# Fitting a minibinder to a DsbA-like protein

The target is a DsbA-like thioredoxin domain-containing protein from Alphaproteobacteria.

Target sequence: MPVVIEMVSDLVCPWCWLGKRRIEAAIAMVPDVDVQLLFRPYELDPTIPAGGVDYKEYMRKAFSSPEAKERSGAMRQALIDYGEAEDIPYRFDEISWRPNSLDAHRLVHWAQGQQKGAAAKEALFRAFFHDGRDIGDHGVLVDIARQIDLDPTIVADLLATDADVVTVRAEEKFFREVGITGVPTYIANRQFAAQGAETPEKLARFIRHAAEHPPAETA

Starting binder: FDDDDFFFFPLLDLFWQLYENLDNFSEEEQKKVRKFIKKYGKKMFKGEDFDEDDFDEIEDLLEELTKKHEKMEYIKKLFKKDMKKYLEYKKNR

The two are predicted to dock like this:
Amino acid sequence: MPVVIEMVSDLVCPWCWLGKRRIEAAIAMVPDVDVQLLFRPYELDPTIPAGGVDYKEYMRKAFSSPEAKERSGAMRQALIDYGEAEDIPYRFDEISWRPNSLDAHRLVHWAQGQQKGAAAKEALFRAFFHDGRDIGDHGVLVDIARQIDLDPTIVADLLATDADVVTVRAEEKFFREVGITGVPTYIANRQFAAQGAETPEKLARFIRHAAEHPPAETA
Amino acid sequence: FDDDDFFFFPLLDLFWQLYENLDNFSEEEQKKVRKFIKKYGKKMFKGEDFDEDDFDEIEDLLEELTKKHEKMEYIKKLFKKDMKKYLEYKKNR
């Protein structure tokens, strides 16, 4: 019986890209455990307008004091250093637009239904953090669908409607209401949770612990 | 690495089952379920132990919901299994 890992994350969260790499590395460290990795939506800032906002202005408002700017710079440098060591090519200076991430989460939802959730997350993280693209733009999302071998016409048609908007928002609301306040968060078999982009070694122990304590049988 | 570095969430699947079925409940029932999830989710994230009063409150809500919603009867069995797993896990820590 597989250990089901649900990664609650946002596509504009740089720690979530690192977290995806680390949980994937952890899974590779426990090849004797059958693991199913799933991705669940979370929006760091649900107040972003649907069209997004200017990235530099958003960051200026969010980190307006000298102390906040220094902490933000230190965090950015730490992420760049981790990225160099762990093959995550962050290019923060290329980012000019802060997207609303709801529609990107819809794409992940559809991709995951075709066992392409991890590919979608990786392509979306790269599109935002490396290529500086607006992952709230439907043209960008359709290009990403094509890149991961989803039908771009079907994805374009779905994006033009409200398909799965309610579903994605309900899932996010559940995780907020149950008490998740930070991402990434990993949930194993709906019984255990680990918070933050932890080391692959710690996440591997987390996976193995869940395997040793399987969930109760369902009726 | 030790067990204190992650959280045991014994009722998370129960909460998900209730949440997935919210549309089947009245508005008053939905408010009760959301309040319940928020209260006990917070408790689980703090690593706090569940006591007899907590289990009684959970059973009372499930009886209320299943009395009016027969299709939800399975959640009482799910809760009993979750409670058993909780007690076994705490015993072995």

The site spans a helix carrying F174 and V178, a strand running through Q191–Q195, and another helix carrying F206 and H209. The binder has 93 residues, so higher numbers always belong to the target.

All structures and binding changes here come from a computational model, not from measurement. Each round is compared with the working design, the best sequence so far.

## Round 1: D5→E, F6→Y, F8→A, D13→A

In the binder's opening loop, D5 touches K202, F6 rests on F192, A194, F206 and H209, and F8 meets Q191 and F192. D13, in helix 1, grazes R190.

Should these substitutions be made, recognition of the target is predicted to deteriorate. E5 gains a salt bridge to R205, but Y6 loses F192 and A8 loses Q191. Thinner packing along the strand may outweigh the new charge pair.

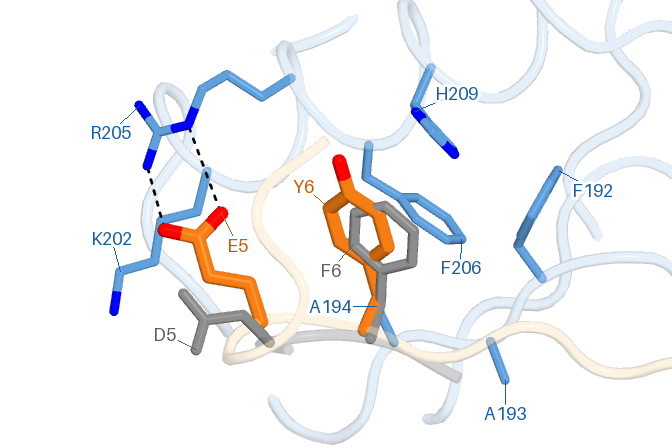
F6→Y and D5→E near F192, R205 and F206, with old side chains gray, new ones orange and target residues blue. Throughout, dashed lines are the polar contacts of just the one model drawn; the discussion ignores those that don't recur across predictions.

## Round 2: F1→V, F6→W, F45→N, K85→F

Besides F6, this changes F1, against K202 and R205; helix 2's F45, against V178–I180 and Q195; and helix 4's K85, hydrogen-bonded to P214's backbone.

Following these substitutions, the modelled complex is about equally stable, so none is kept. V1 loses steady contact, W6 retains F206 and H209, N45 hydrogen-bonds to V178's backbone, and F85 lies against Q191, F192, H213 and P214. Gains and losses may cancel.

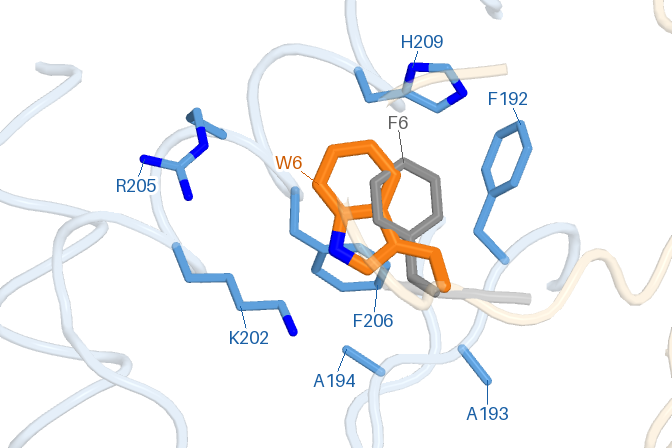
F6→W beside R205, F206 and H209.

## Round 3: W16→M, K81→N

W16, in helix 1, covers E171, F174, F175 and R190. K81, in helix 4, touches A216 and E217.

The sequence containing both substitutions is predicted to bind about as tightly, and the working design stays. M16 keeps only F174 and R190, while N81 just brushes its neighbours. The lost contacts apparently add little.

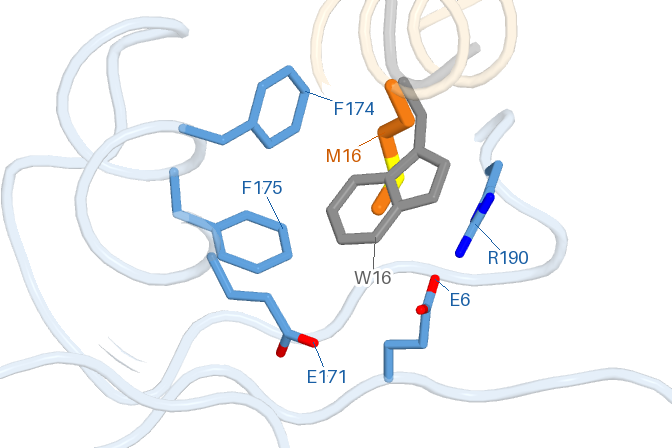
W16→M near E171, F174, F175 and R190.

## Round 4: F1→L, K77→M

F1 lies against K202 and R205, while K77, in helix 4, has no lasting target contact.

These substitutions probably leave predicted binding about as tight, and neither is adopted. L1 only skims H209 and M77 finds no partner, suggesting that the first ring is dispensable.

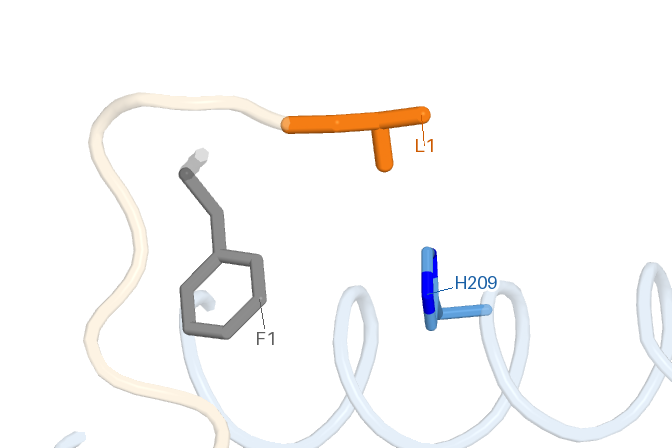
F1→L near H209, with the old binder overlaid on the new pose.

## Round 5: F6→V, Y19→R, I37→K, K81→R

Along with F6 and K81, this changes Y19, against A170, K173 and F174, and helix 2's I37, against V178.

The prediction is that this set greatly weakens binding. The model cannot place the binder reliably, leaving no contacts to interpret. Positive charges beside K173 and the nonpolar V178 are plausible liabilities, though neither is tested alone.

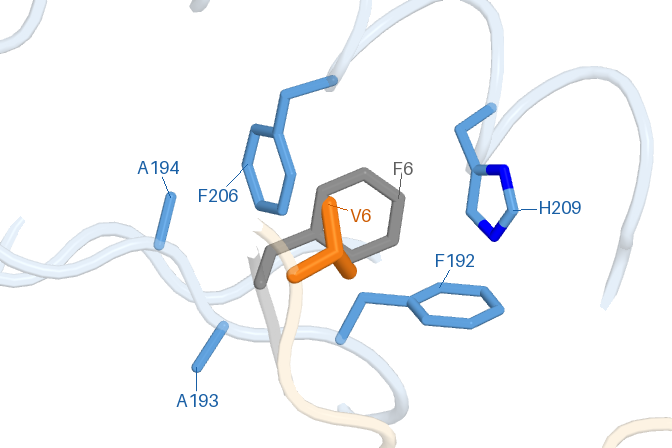
F6→V with F192, F206 and H209.

## Round 6: F6→I, F8→P, W16→M, D82→A

F6 and F8 both touch F192, and W16 covers F174. D82, in helix 4, makes no steady contact.

Predicted binding with these substitutions worsens sharply. I6 still reaches F192, F206 and H209, but P8 scarcely meets the strand. Since M16 was tolerated earlier, the loop is the likelier culprit: proline removes an aromatic ring and restricts the backbone.

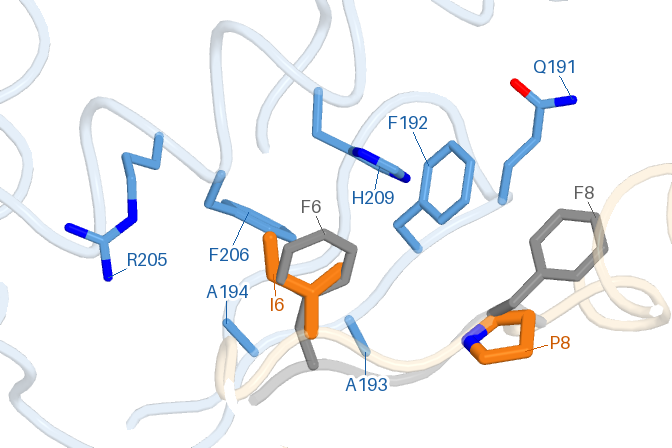
F6→I and F8→P near Q191, F192 and F206.

## Round 7: F7→I, W16→R

F7 forms a backbone hydrogen bond with A193 and touches Q195. W16 sits on F174 and F175, beside the acidic E171.

Should both substitutions be made, recognition is expected to improve, and this becomes the working design. I7 preserves the strand contacts. R16 retains the packing and forms salt bridges with the target's E6 and E171, despite the target's positive R40 and R190 nearby. Arginine's long stem and charged tip plausibly suit this mixed surface, although I7 may share the credit.

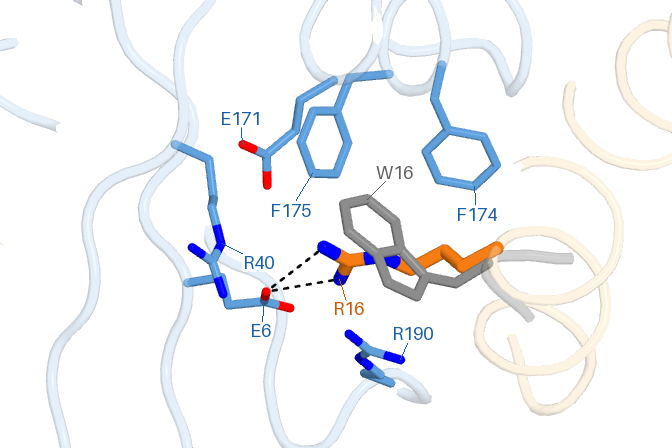
W16→R among the target's E6, R40, E171, F174 and R190.

## Round 8: F6→I, R16→M, Y19→W, L87→F

F6 now lies against K202, R205, F206 and H209. R16 holds its salt bridges, Y19 touches K173 and F174, and helix 4's L87 has no steady partner.

Following these substitutions, the computed complex is about equally stable, so the working design stands. M16 gives up the salt bridges, while W19 adds contact with E177 and a hydrogen bond to A170's backbone, perhaps compensating. I6 retains F206 and H209, so position 6 need not always be aromatic.

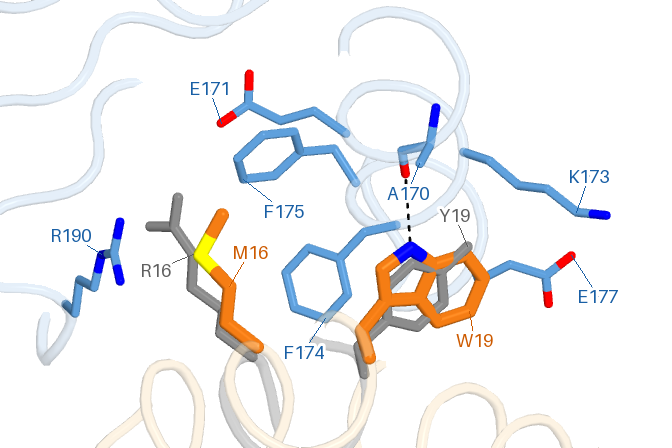
R16→M and Y19→W near A170, E171, F174 and E177.

## Round 9: F6→Y, F9→Y, K85→H, Y89→I

F6 and K85 change again. F9 touches V178 and pairs backbones with Q191. Y89, in helix 4, rests on F192, H209 and H213 and hydrogen-bonds to H209.

This sequence is predicted to bind more loosely. Y6, Y9 and H85 each form a new hydrogen bond, but I89 loses steady contact altogether. The new bonds seemingly cannot replace the lost packing.

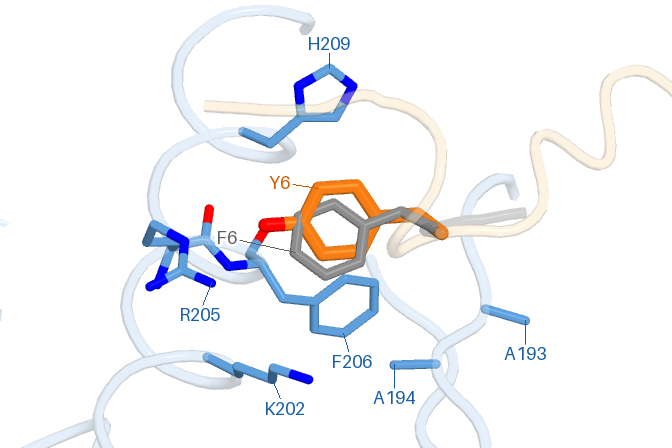
F6→Y near R205, F206 and H209.

## Round 10: R16→L, Y89→R

R16 pairs with the target's E6 and E171, while Y89 sits against F192, H209 and H213.

These substitutions probably leave the binder holding less tightly in the model. L16 keeps F174 and R190 without salt bridges, and R89 only grazes F192 and H209. M16 had similar contacts in a tolerated variant, which casts suspicion on losing Y89.

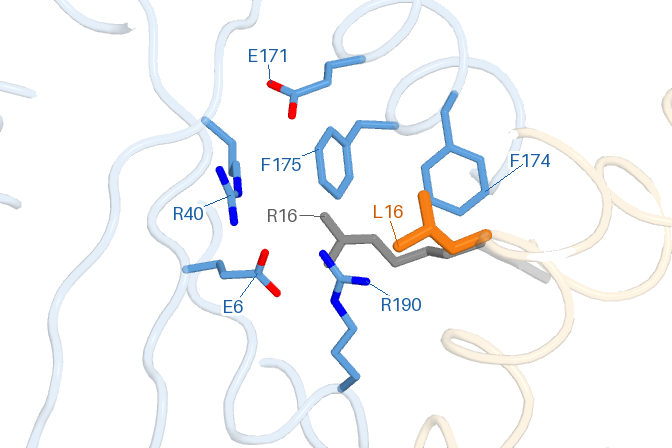
R16→L near the target's E6, E171, F174 and R190.

## Round 11: F1→D, R16→L, F45→Y, Y89→A

R16 and Y89 are joined by F1, now touching R205, and F45, against V178–I180 and A193.

The expectation is that this combination weakens binding. Y45 hydrogen-bonds to Q195, but D1 and A89 have no stable contacts and L16 again lacks salt bridges. The changes at 16 and 89 remain entangled as likely causes.

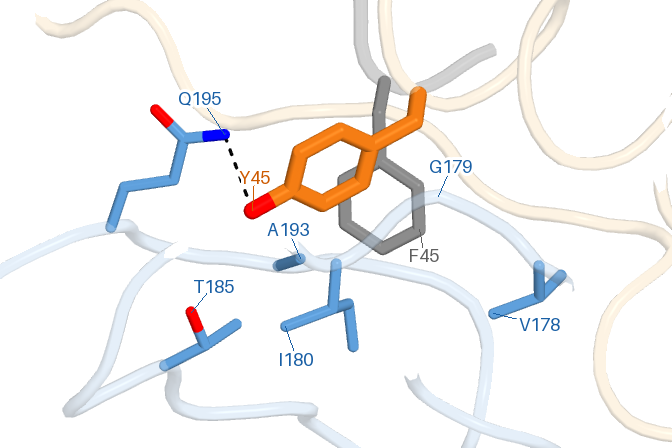
F45→Y beside G179, I180 and Q195.

## Round 12: F1→W, F6→I, D13→E, F15→N

F1 and F6 both touch R205. In helix 1, D13 now forms a salt bridge with R190, and F15 leans on F174.

Modelled binding with these substitutions worsens greatly. Yet W1 gains contacts, I6 sits as in round 8, E13 keeps the salt bridge, and N15 still touches F174. The contacts don't explain the drop, though a small polar amide may be a poor partner for F174's ring.

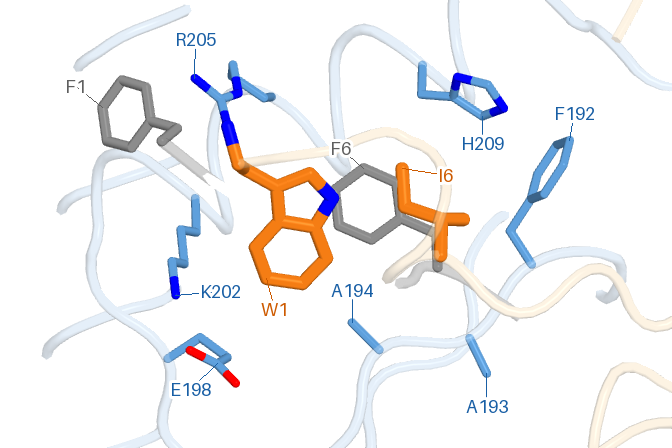
F6→I and F1→W near F192, K202, R205 and H209.

## Round 13: Y19→F, K42→R, F45→M, K85→A

Y19 meets K173 and F174. In helix 2, K42 brushes V178 and F45 covers V178–I180 and A193. K85 bonds to P214's backbone.

Should these substitutions be made, predicted recognition improves, and all are carried forward. F19 keeps its partners without the hydroxyl, R42 forms a backbone-to-backbone hydrogen bond with V178, and M45 fits against G179, A193 and Q195. A85 loses steady contact. Flexible methionine may let helix 2 settle better, but no substitution is isolated.

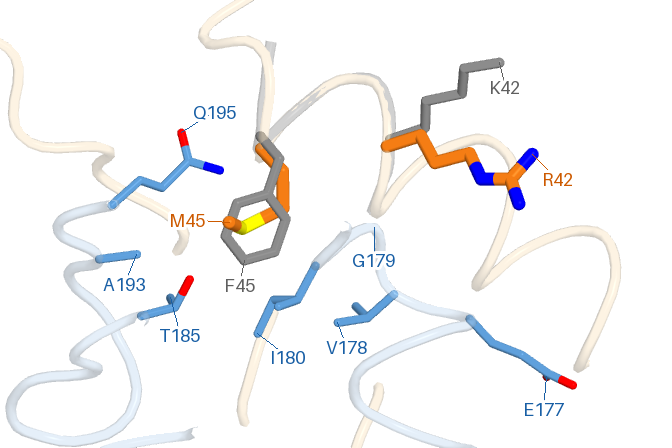
F45→M and K42→R near V178, G179, A193 and Q195.

## Round 14: F6→D, F9→L, F19→V, K81→S

F6 contacts the F206 helix, F9 touches V178, and F19 meets K173 and F174. K81 now rests on A216 and T218.

Following these substitutions, the complex is predicted to be far less stable, and no dependable binding arrangement emerges. Removing so much aromatic surface while putting a charge beside F206 is a likely reason.

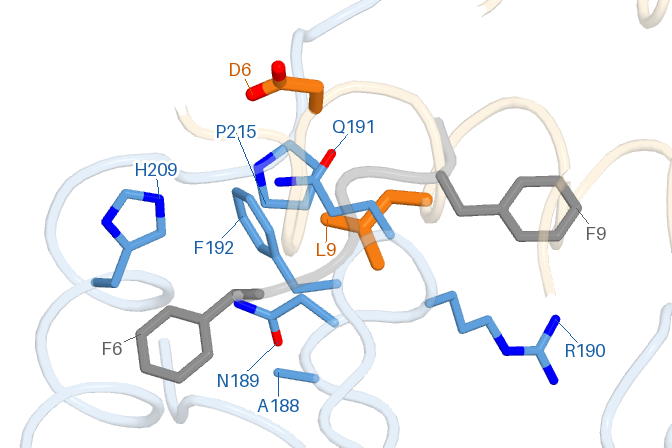
F6→D and F9→L near Q191, F192 and H209, with the variant overlaid on the earlier design's pose.

## Round 15: F6→L, F8→T, L12→Q, F15→D

F6 and F8 lie against the F206 helix and the strand. L12, in helix 1, nestles among F174, V178, I187 and R190, with F15 also on F174.

This sequence is predicted to bind far more loosely, and its position on the target is uncertain. Polar side chains facing the oily F174 patch would plausibly be costly, though the loop changes may contribute.

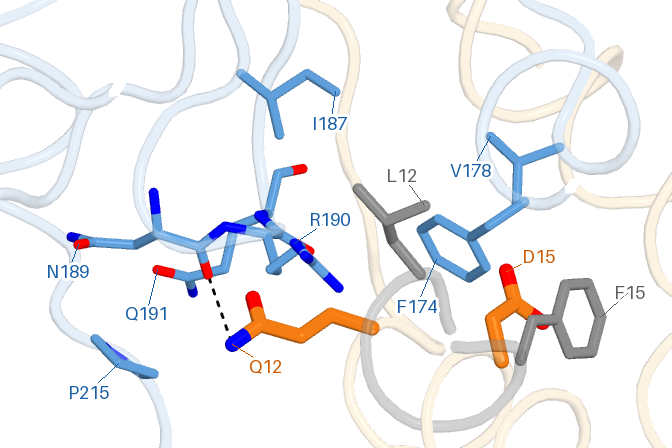
L12→Q and F15→D near F174, V178 and I187.

## What this target wants

The best design comes from round 13 and carries F7→I, W16→R, Y19→F, K42→R, F45→M and K85→A. It is predicted to bind better than the start, with a confidently modelled interface.

Final binder: FDDDDFIFFPLLDLFRQLFENLDNFSEEEQKKVRKFIKKYGRKMMKGEDFDEDDFDEIEDLLEELTKKHEKMEYIKKLFKKDMKAYLEYKKNR

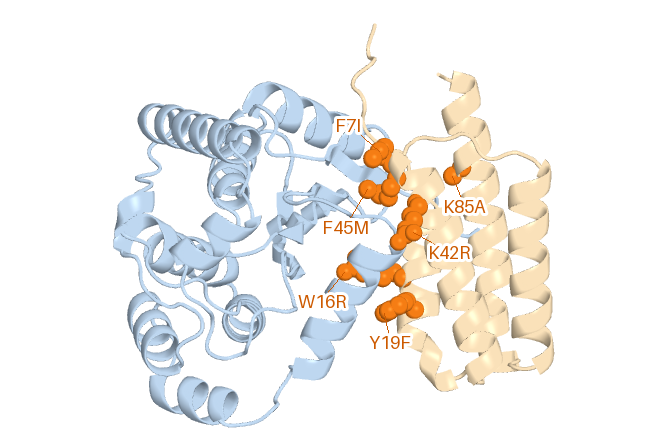
The final complex, with the target pale blue, the binder pale orange and side chains that differ from the start as orange spheres.

The predictions favor a hydrophobic loop at binder positions 6–9, with backbone bonds from 7 and 9 to A193 and Q191. Phenylalanine is the safest choice at 6, 8 and 9, although tryptophan and isoleucine at 6 each appear in a tolerated variant.

Around the target's F174 and V178, they favor nonpolar L12, F15 and I37, an aromatic ring at 19, and arginine at 16 reaching the target's E6. R42 and M45 suit the end of that helix, while Y89 covers F192 and H209. Binder positions 1, 81 and 85 look forgiving.

The changes to avoid, judging from combined substitutions, are polar residues at 12, 15 or 37, small residues or proline at 8, and losing the ring at 19 or 89. In these predictions, extra hydrogen bonds do not reliably make up for lost hydrophobic packing.